# Nanobody substitutions against a bacterial DUF2283 domain-containing protein

Target sequence: MTVFIYDPQRIRIASDGLSPRAVGTAEVHVGQAGGHSVAVTQREGVGYALATDLDPEASAQLAAFTVDDE

Starting nanobody (numbered sequentially, like the target): QVQLQESGGGLVQAGGSLRLSCTASGRTSSIKKMGWFRQAPGKDREFVAAIYWSSGRTDNAGSVKGRFTISRDNAKNTVYLQMNSLKPEDTAVYYCAALALPPDNPYVRVIYWGQGTQVTVSS

A model of the two together, with the target as the first chain:
């Protein structure tokens, strides 16, 4: 499973059709695209995006797991 | 590639304890974080606990805080989940996860999963 790292000041990810979810202190936007769950979040100026075959709640928790906040 | 092997699952009575292990093999030098997720039948897979590989900082889901402890042995490339005061609602397949940072591509992270180990807590 691959997570994409992006600069949100250079790349805008359209959030139309994504719904916010709280995962601990993180906010993760989740939706469906092309038969996959898509999860997008950012922390400290770094964007994280993934597509999964998991349900939306699991995808949101997984996106939070991928955040590098050290 | 990273391969993960879980062990330590089984049947235990409510109030009991189990210790899960997950050993990583392959390109383990790229591992940044390891953790545990669980999935009960008919439910979403949910986060349980995580540990940062270099610092040893840990995070726990609220539902297991105070009962479950994640730890690591870096020399063995192994993470442990000590589960105490087990409840029937802890019954699930427990999956090990590893977050890897490939050295050749700063724009991706990779998540590896184990095959899961069953934990059954009887009342």
């Amino acid at each position: 499973m691959t997570v994409f790292i992006y600069d949100p000041q250079r790349i805008r990810i359209a959030s139309d059709g994504l719904s916010p979810r709280a995962v601990g202190t993180a906010e993760v936007h989740v939706g469906q695209a092309g038969g996959h769950s898509v999860a997008v979040t950012q922390r400290e100026g770094v964007g994280y995006a993934l597509a999964t075959d998991l349900d939306p709640e699991a995808s949101a928790q997984l996106a939070a797991f991928t955040v590098d906040d050290e | 590639q990273v391969q993960l092997q879980e062990s330590g699952g089984g049947l235990v009575q409510a109030g009991g304890s189990l210790r899960l292990s997950c050993t990583a093999s392959g390109r383990t030098s790229s591992i940044k974080k390891m953790g545990w997720f669980r999935q009960a039948p008919g439910k979403d897979r949910e986060f349980v606990a995580a540990i940062y590989w270099s610092s040893g900082r840990t995070d726990n889901a609220g539902s297991v805080k105070g009962r479950f402890t994640i730890s690591r042995d870096n020399a063995k490339n192994t993470v442990y989940l000590q589960m105490n005061s087990l409840k029937p609602e802890d019954t699930a397949v427990y999956y090990c996860a590893a977050l890897a940072l490939p050295p050749d591509n700063p724009y991706v992270r990779v998540i590896y999963w184990g095959q899961g180990t069953q934990v059954t807590v009887s009342s």

All structures and effects described here come from computation, not experiment.

## CDR2 and the CDR3 strand

Is binding gained or reduced with Y52D, in the binder's CDR2?

Result: Reduced, the model predicts. Tyr52 hydrogen-bonds to target Asp69 and rests against Glu70. Asp52 holds no lasting contact, and binder Ser55 loses its bond to Glu70. The target's acidic tail probably repels the added negative charge.

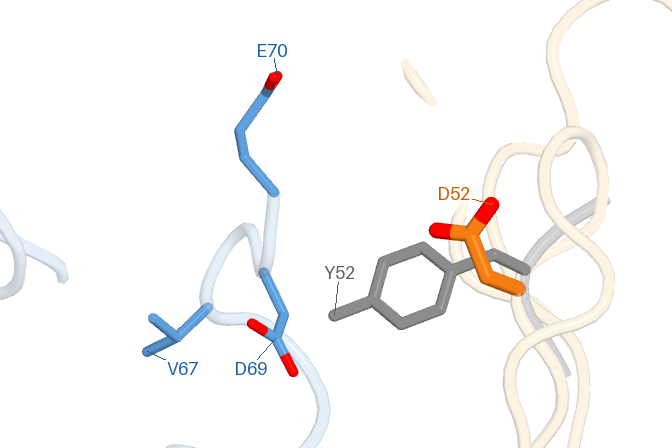
Y52D near target Asp69 and Glu70, with the old side chain gray, the new one orange and target residues blue. Here and below, any dashes link polar atoms that lie close in one sampled model; a bond that most other predictions lack is treated as absent in the text.

Does Y52R leave binding unchanged?

Result: No, predicted binding goes up. Arg52 turns the hydrogen bond with target Asp69 into a salt bridge and still lies against Glu70, which gains a bond from binder Ser54. Complementary charge is a likely contributor. This candidate becomes the working design.

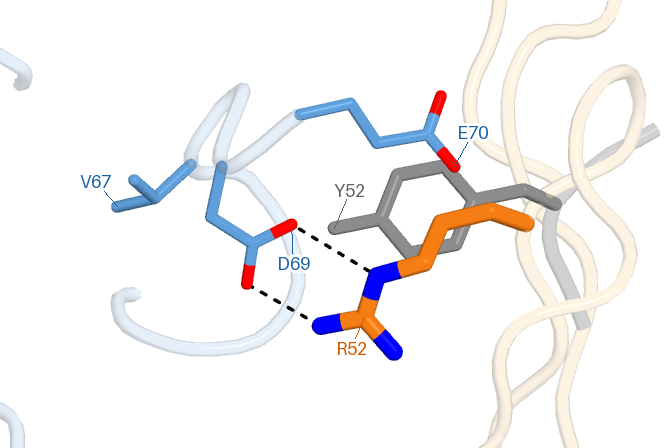
Y52R near target Val67, Asp69 and Glu70.

Might R109I, in CDR3, make this a weaker binder?

Result: Not weaker, just about equivalent in the model. Both residues pair with the backbone of target Val3 and touch Ile5. Isoleucine gives up the Asp68 salt bridge and the bond to Thr66's backbone but adds packing on Val3 and Tyr48, apparently an even trade. Arg109 stays.

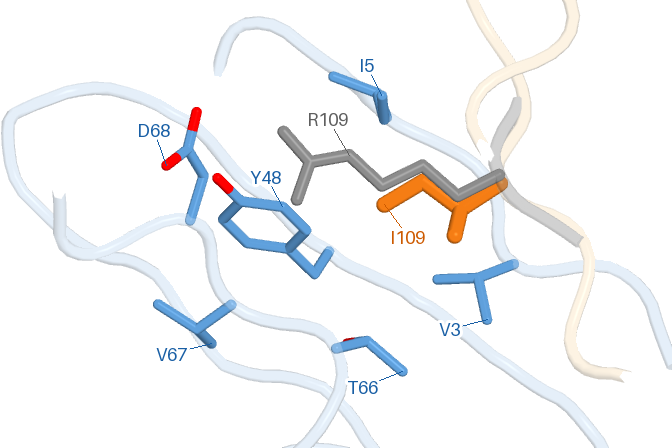
R109I among target Val3, Ile5, Tyr48, Thr66 and Asp68.

Is binding gained or reduced with R52K?

Result: Reduced, by prediction. Lys52 forms salt bridges with target Asp69 and Glu70, yet arginine's packing on Glu70 disappears, as does binder Ser54's bond to it. Charge alone seems insufficient, and arginine's broad, flat tip may matter too.

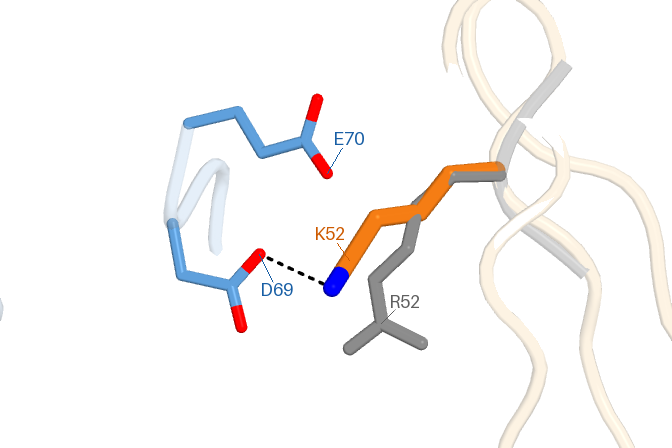
R52K beside target Asp69 and Glu70.

Does A50Y, also in CDR2, leave binding unchanged?

Result: Yes, essentially unchanged in the model. Like alanine, Tyr50 touches target Phe65. It adds a hydrogen bond to Asp69, which binder Lys33 now also reaches. However, framework Asp44 loses contacts with target Leu54, Asp55 and Ala58, perhaps cancelling the gains. Ala50 stays.

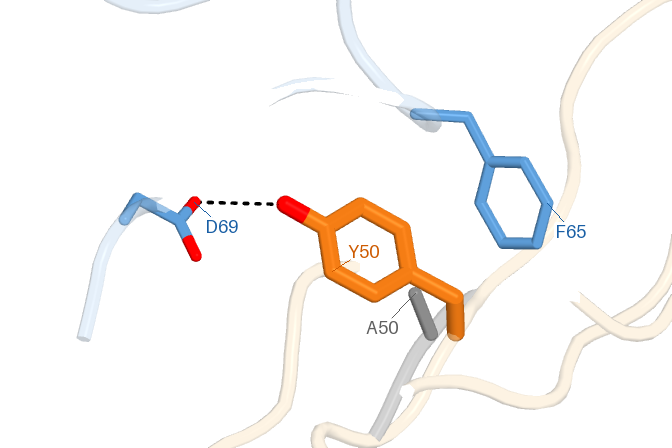
A50Y with target Phe65 and Asp69.

Would R109H with V110I, both in CDR3, weaken the binder?

Result: Not weaker; predicted stronger, in fact. His109 loses the salt bridge to target Asp68 but adds packing on Val3 and Tyr48, as isoleucine did, while keeping the bond to Thr66's backbone. Position 110 only grazes Met1 either way, and binder Lys33 gains a salt bridge to Asp69. Combining packing with hydrogen bonding may help, though neither substitution is tested alone. Both enter the working design.

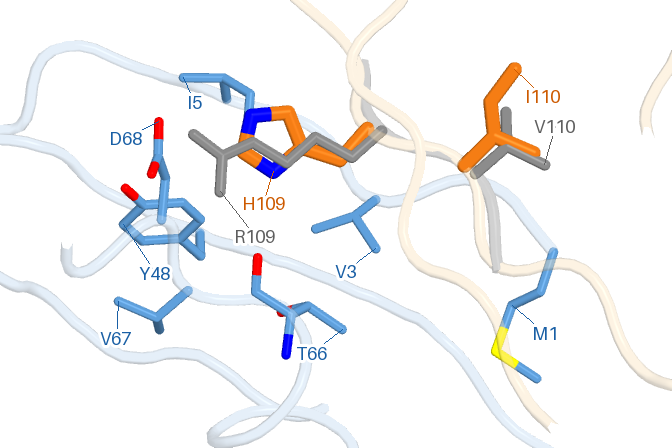
R109H and V110I with target Met1, Val3, Ile5, Tyr48, Thr66 and Asp68.

## Around target Phe65 and the tail

Is binding gained or reduced with K33V, in CDR1?

Result: Sharply reduced in the prediction. Lys33 lies against target Phe65, hydrogen-bonds to the backbone of Phe65 and Val67, and pairs with Asp69. With valine, no reliable complex emerges, plausibly because a short, nonpolar side chain cannot supply those polar links.

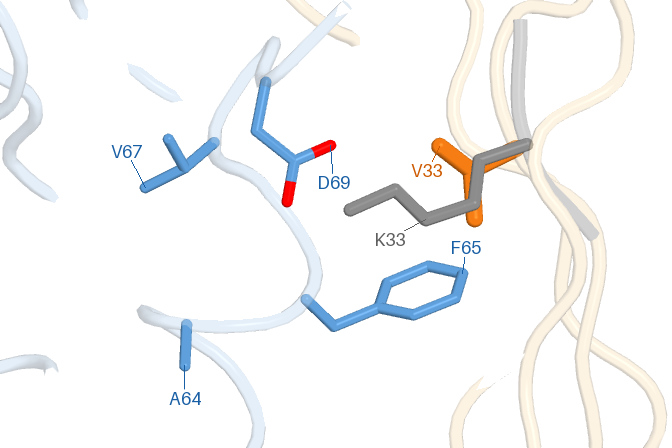
K33V laid onto the earlier design's pose, near target Phe65, Val67 and Asp69.

Does A98V, in CDR3, leave binding unchanged?

Result: Yes, the prediction hardly moves. Both residues merely brush target Phe65, so the added bulk seems to find little to grip. Ala98 stays.

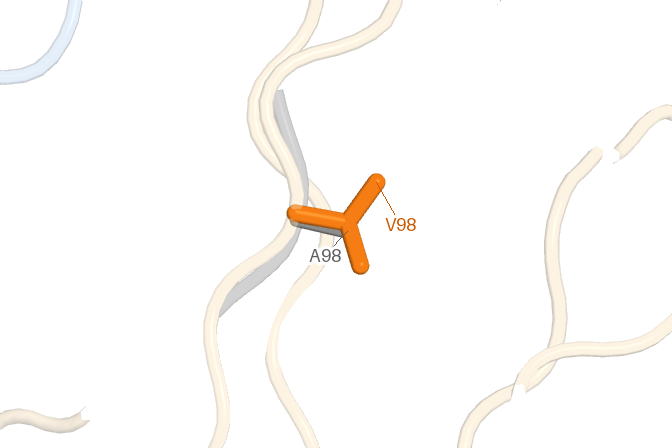
A98V, with no target residue close enough to draw.

Might K33L, together with Y107I in CDR3, weaken the binder?

Result: Yes, it is predicted to be far weaker. The model finds no dependable placement, so neither Lys33's network nor Tyr107's backbone pairing with target Ile5 can be traced. Leucine lacks lysine's charged tip, as valine did, but Y107I may share the blame.

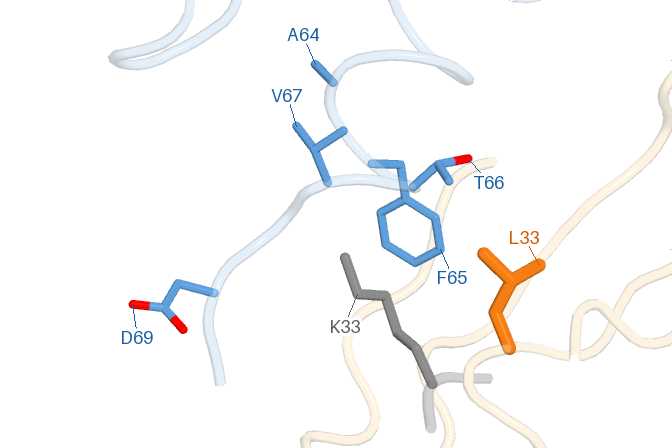
K33L near target Phe65, Val67 and Asp69.

Is binding gained or reduced with R52Y plus the CDR3 substitution P106L?

Result: Reduced, as modelled. Tyr52 offers target Asp69 a hydrogen bond in place of a salt bridge, while position 106 stays marginal to Ile5. Binder Lys33 and Ser54 lose links to Asp69 and Glu70, though Lys32 and Arg57 gain others along the tail. This fits the earlier preference for Arg52, without clearing P106L.

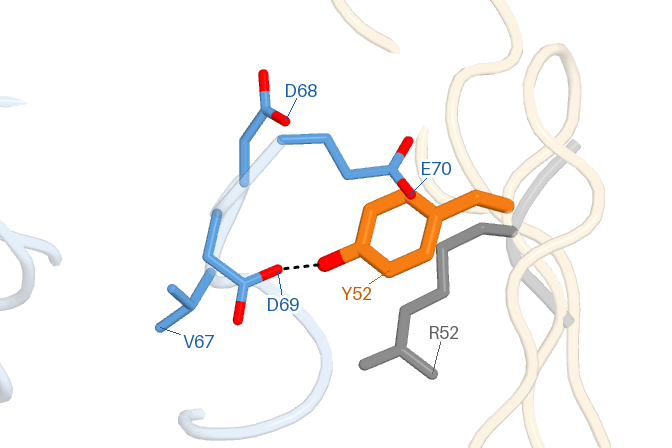
R52Y beside target Asp68, Asp69 and Glu70.

Does A97H with L101Y, both in CDR3, leave binding unchanged?

Result: No, predicted binding falls steeply. His97 still touches target Phe65, and position 101 remains peripheral. But binder Phe37 loses Phe65, and Lys33 trades its bonds with Val67 and Asp69 for one to Asp68's backbone. Histidine may crowd the space around Phe65, although the substitutions cannot be separated.

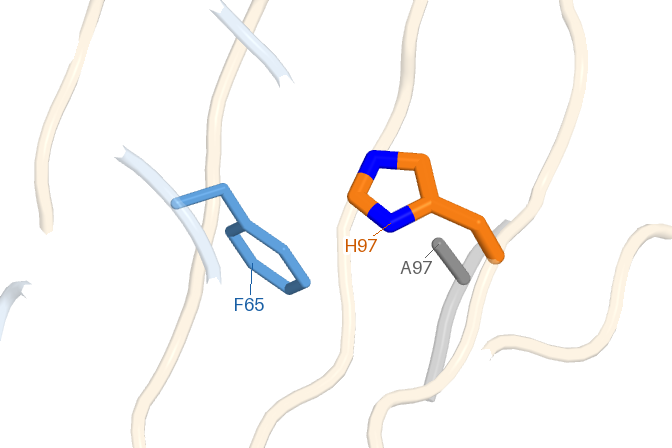
A97H against target Phe65.

## The CDR3 strand and its surroundings

Would Y107F make this a weaker binder?

Result: Not weaker, just comparable by prediction. Either residue bonds to target Ile5 through its backbone, so the hydroxyl appears dispensable. Tyr107 stays.

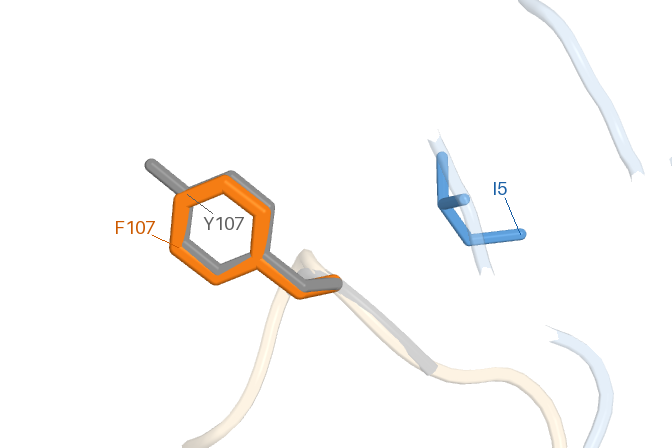
Y107F next to target Ile5.

Is binding gained or reduced with L99V and I111V, both in CDR3?

Result: Gained, the model predicts. Val99 keeps leucine's packing on target Phe65 and Thr66. Val111 retains its backbone bond and packing with Met1 but loses touch with Val3, Leu62 and Thr66. The contacts do not explain the gain. Both valines join the working design.

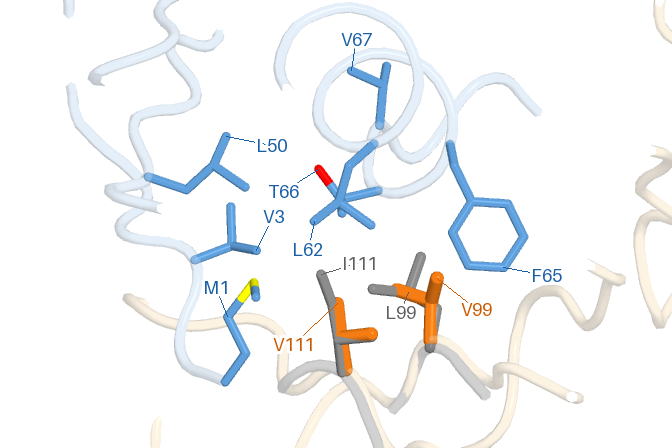
I111V and L99V among target Met1, Val3, Leu62, Phe65 and Thr66.

Does R52K with I110Y leave binding unchanged?

Result: No, predicted binding drops greatly, with no trustworthy complex. In the working design, Arg52 holds target Asp69 and Glu70, and Ile110 now rests on Thr2. R52K alone cost less earlier, suggesting that the bulky tyrosine adds to the damage.

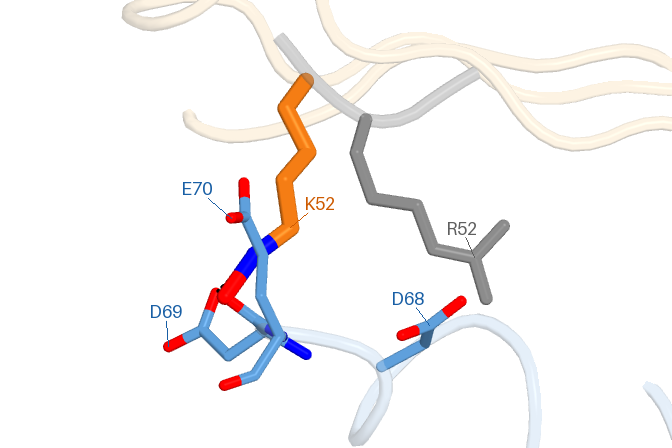
R52K near target Asp68, Asp69 and Glu70.

Might L101P with V111K weaken the binder?

Result: Yes, it is expected to be much weaker, and the model settles on no convincing arrangement. Leu101 only skims target Asp68, whereas Val111 pairs with and leans on Met1. Lysine may bring charge into a hydrophobic patch, or proline may distort CDR3.

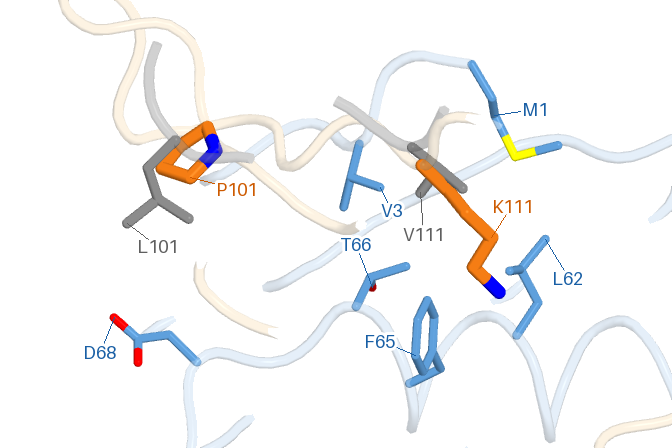
V111K and L101P laid onto the earlier design's pose, near target Met1, Val3, Leu62 and Asp68.

Is binding gained or reduced with Y107I and H109F?

Result: Heavily reduced in the prediction. Backbone pairing with target Ile5 and Val3 survives, and Phe109 packs much as histidine does, but the bond to Thr66's backbone goes, as does binder Ile110's contact with Thr2. R109I lost that same bond without net harm, so it may not explain the whole drop. Y107I could also contribute.

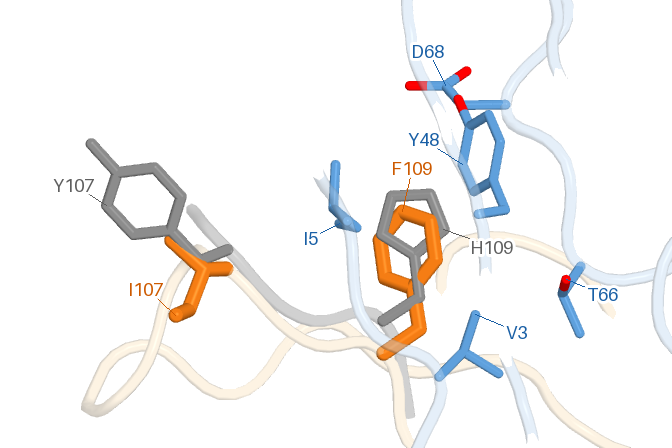
H109F and Y107I with target Val3, Ile5, Tyr48, Thr66 and Asp68.

## What this target wants

The best design carries Y52R, L99V, R109H, V110I and I111V. Its predicted binding is far better than the starting nanobody's, with moderate confidence in the interface.

Final sequence: QVQLQESGGGLVQAGGSLRLSCTASGRTSSIKKMGWFRQAPGKDREFVAAIRWSSGRTDNAGSVKGRFTISRDNAKNTVYLQMNSLKPEDTAVYYCAAVALPPDNPYVHIVYWGQGTQVTVSS

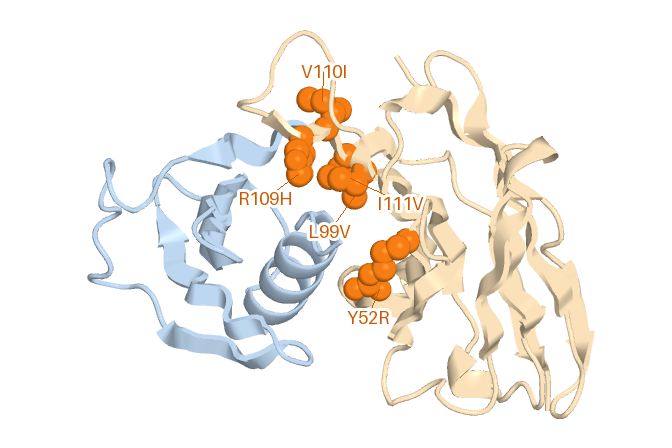
The final complex, target pale blue and binder pale orange, with side chains that differ from the start as orange spheres.

The predictions favor a CDR3 strand whose positions 107, 109 and 111 pair with the backbone of target Ile5, Val3 and Met1. They support an aromatic residue at 107, a side chain that both packs and hydrogen-bonds at 109, and compact hydrophobic residues at 110 and 111.

Target Phe65 sits among binder Lys33, Phe37, Ala50, Ala97 and Val99. The models favor keeping 97 small, whereas 50 tolerates tyrosine. The acidic tail is best met by Lys33, Arg52 and Arg57, with Ser54 and Ser55 bonding to target Glu70.

The clearest things to avoid are a nonpolar residue at 33 and an acid at 52, where even lysine falls short of arginine. Ile107, Phe109, Tyr110, Lys111, His97, and tyrosine or proline at 101 also warrant caution, though their steep predicted losses all come from paired substitutions.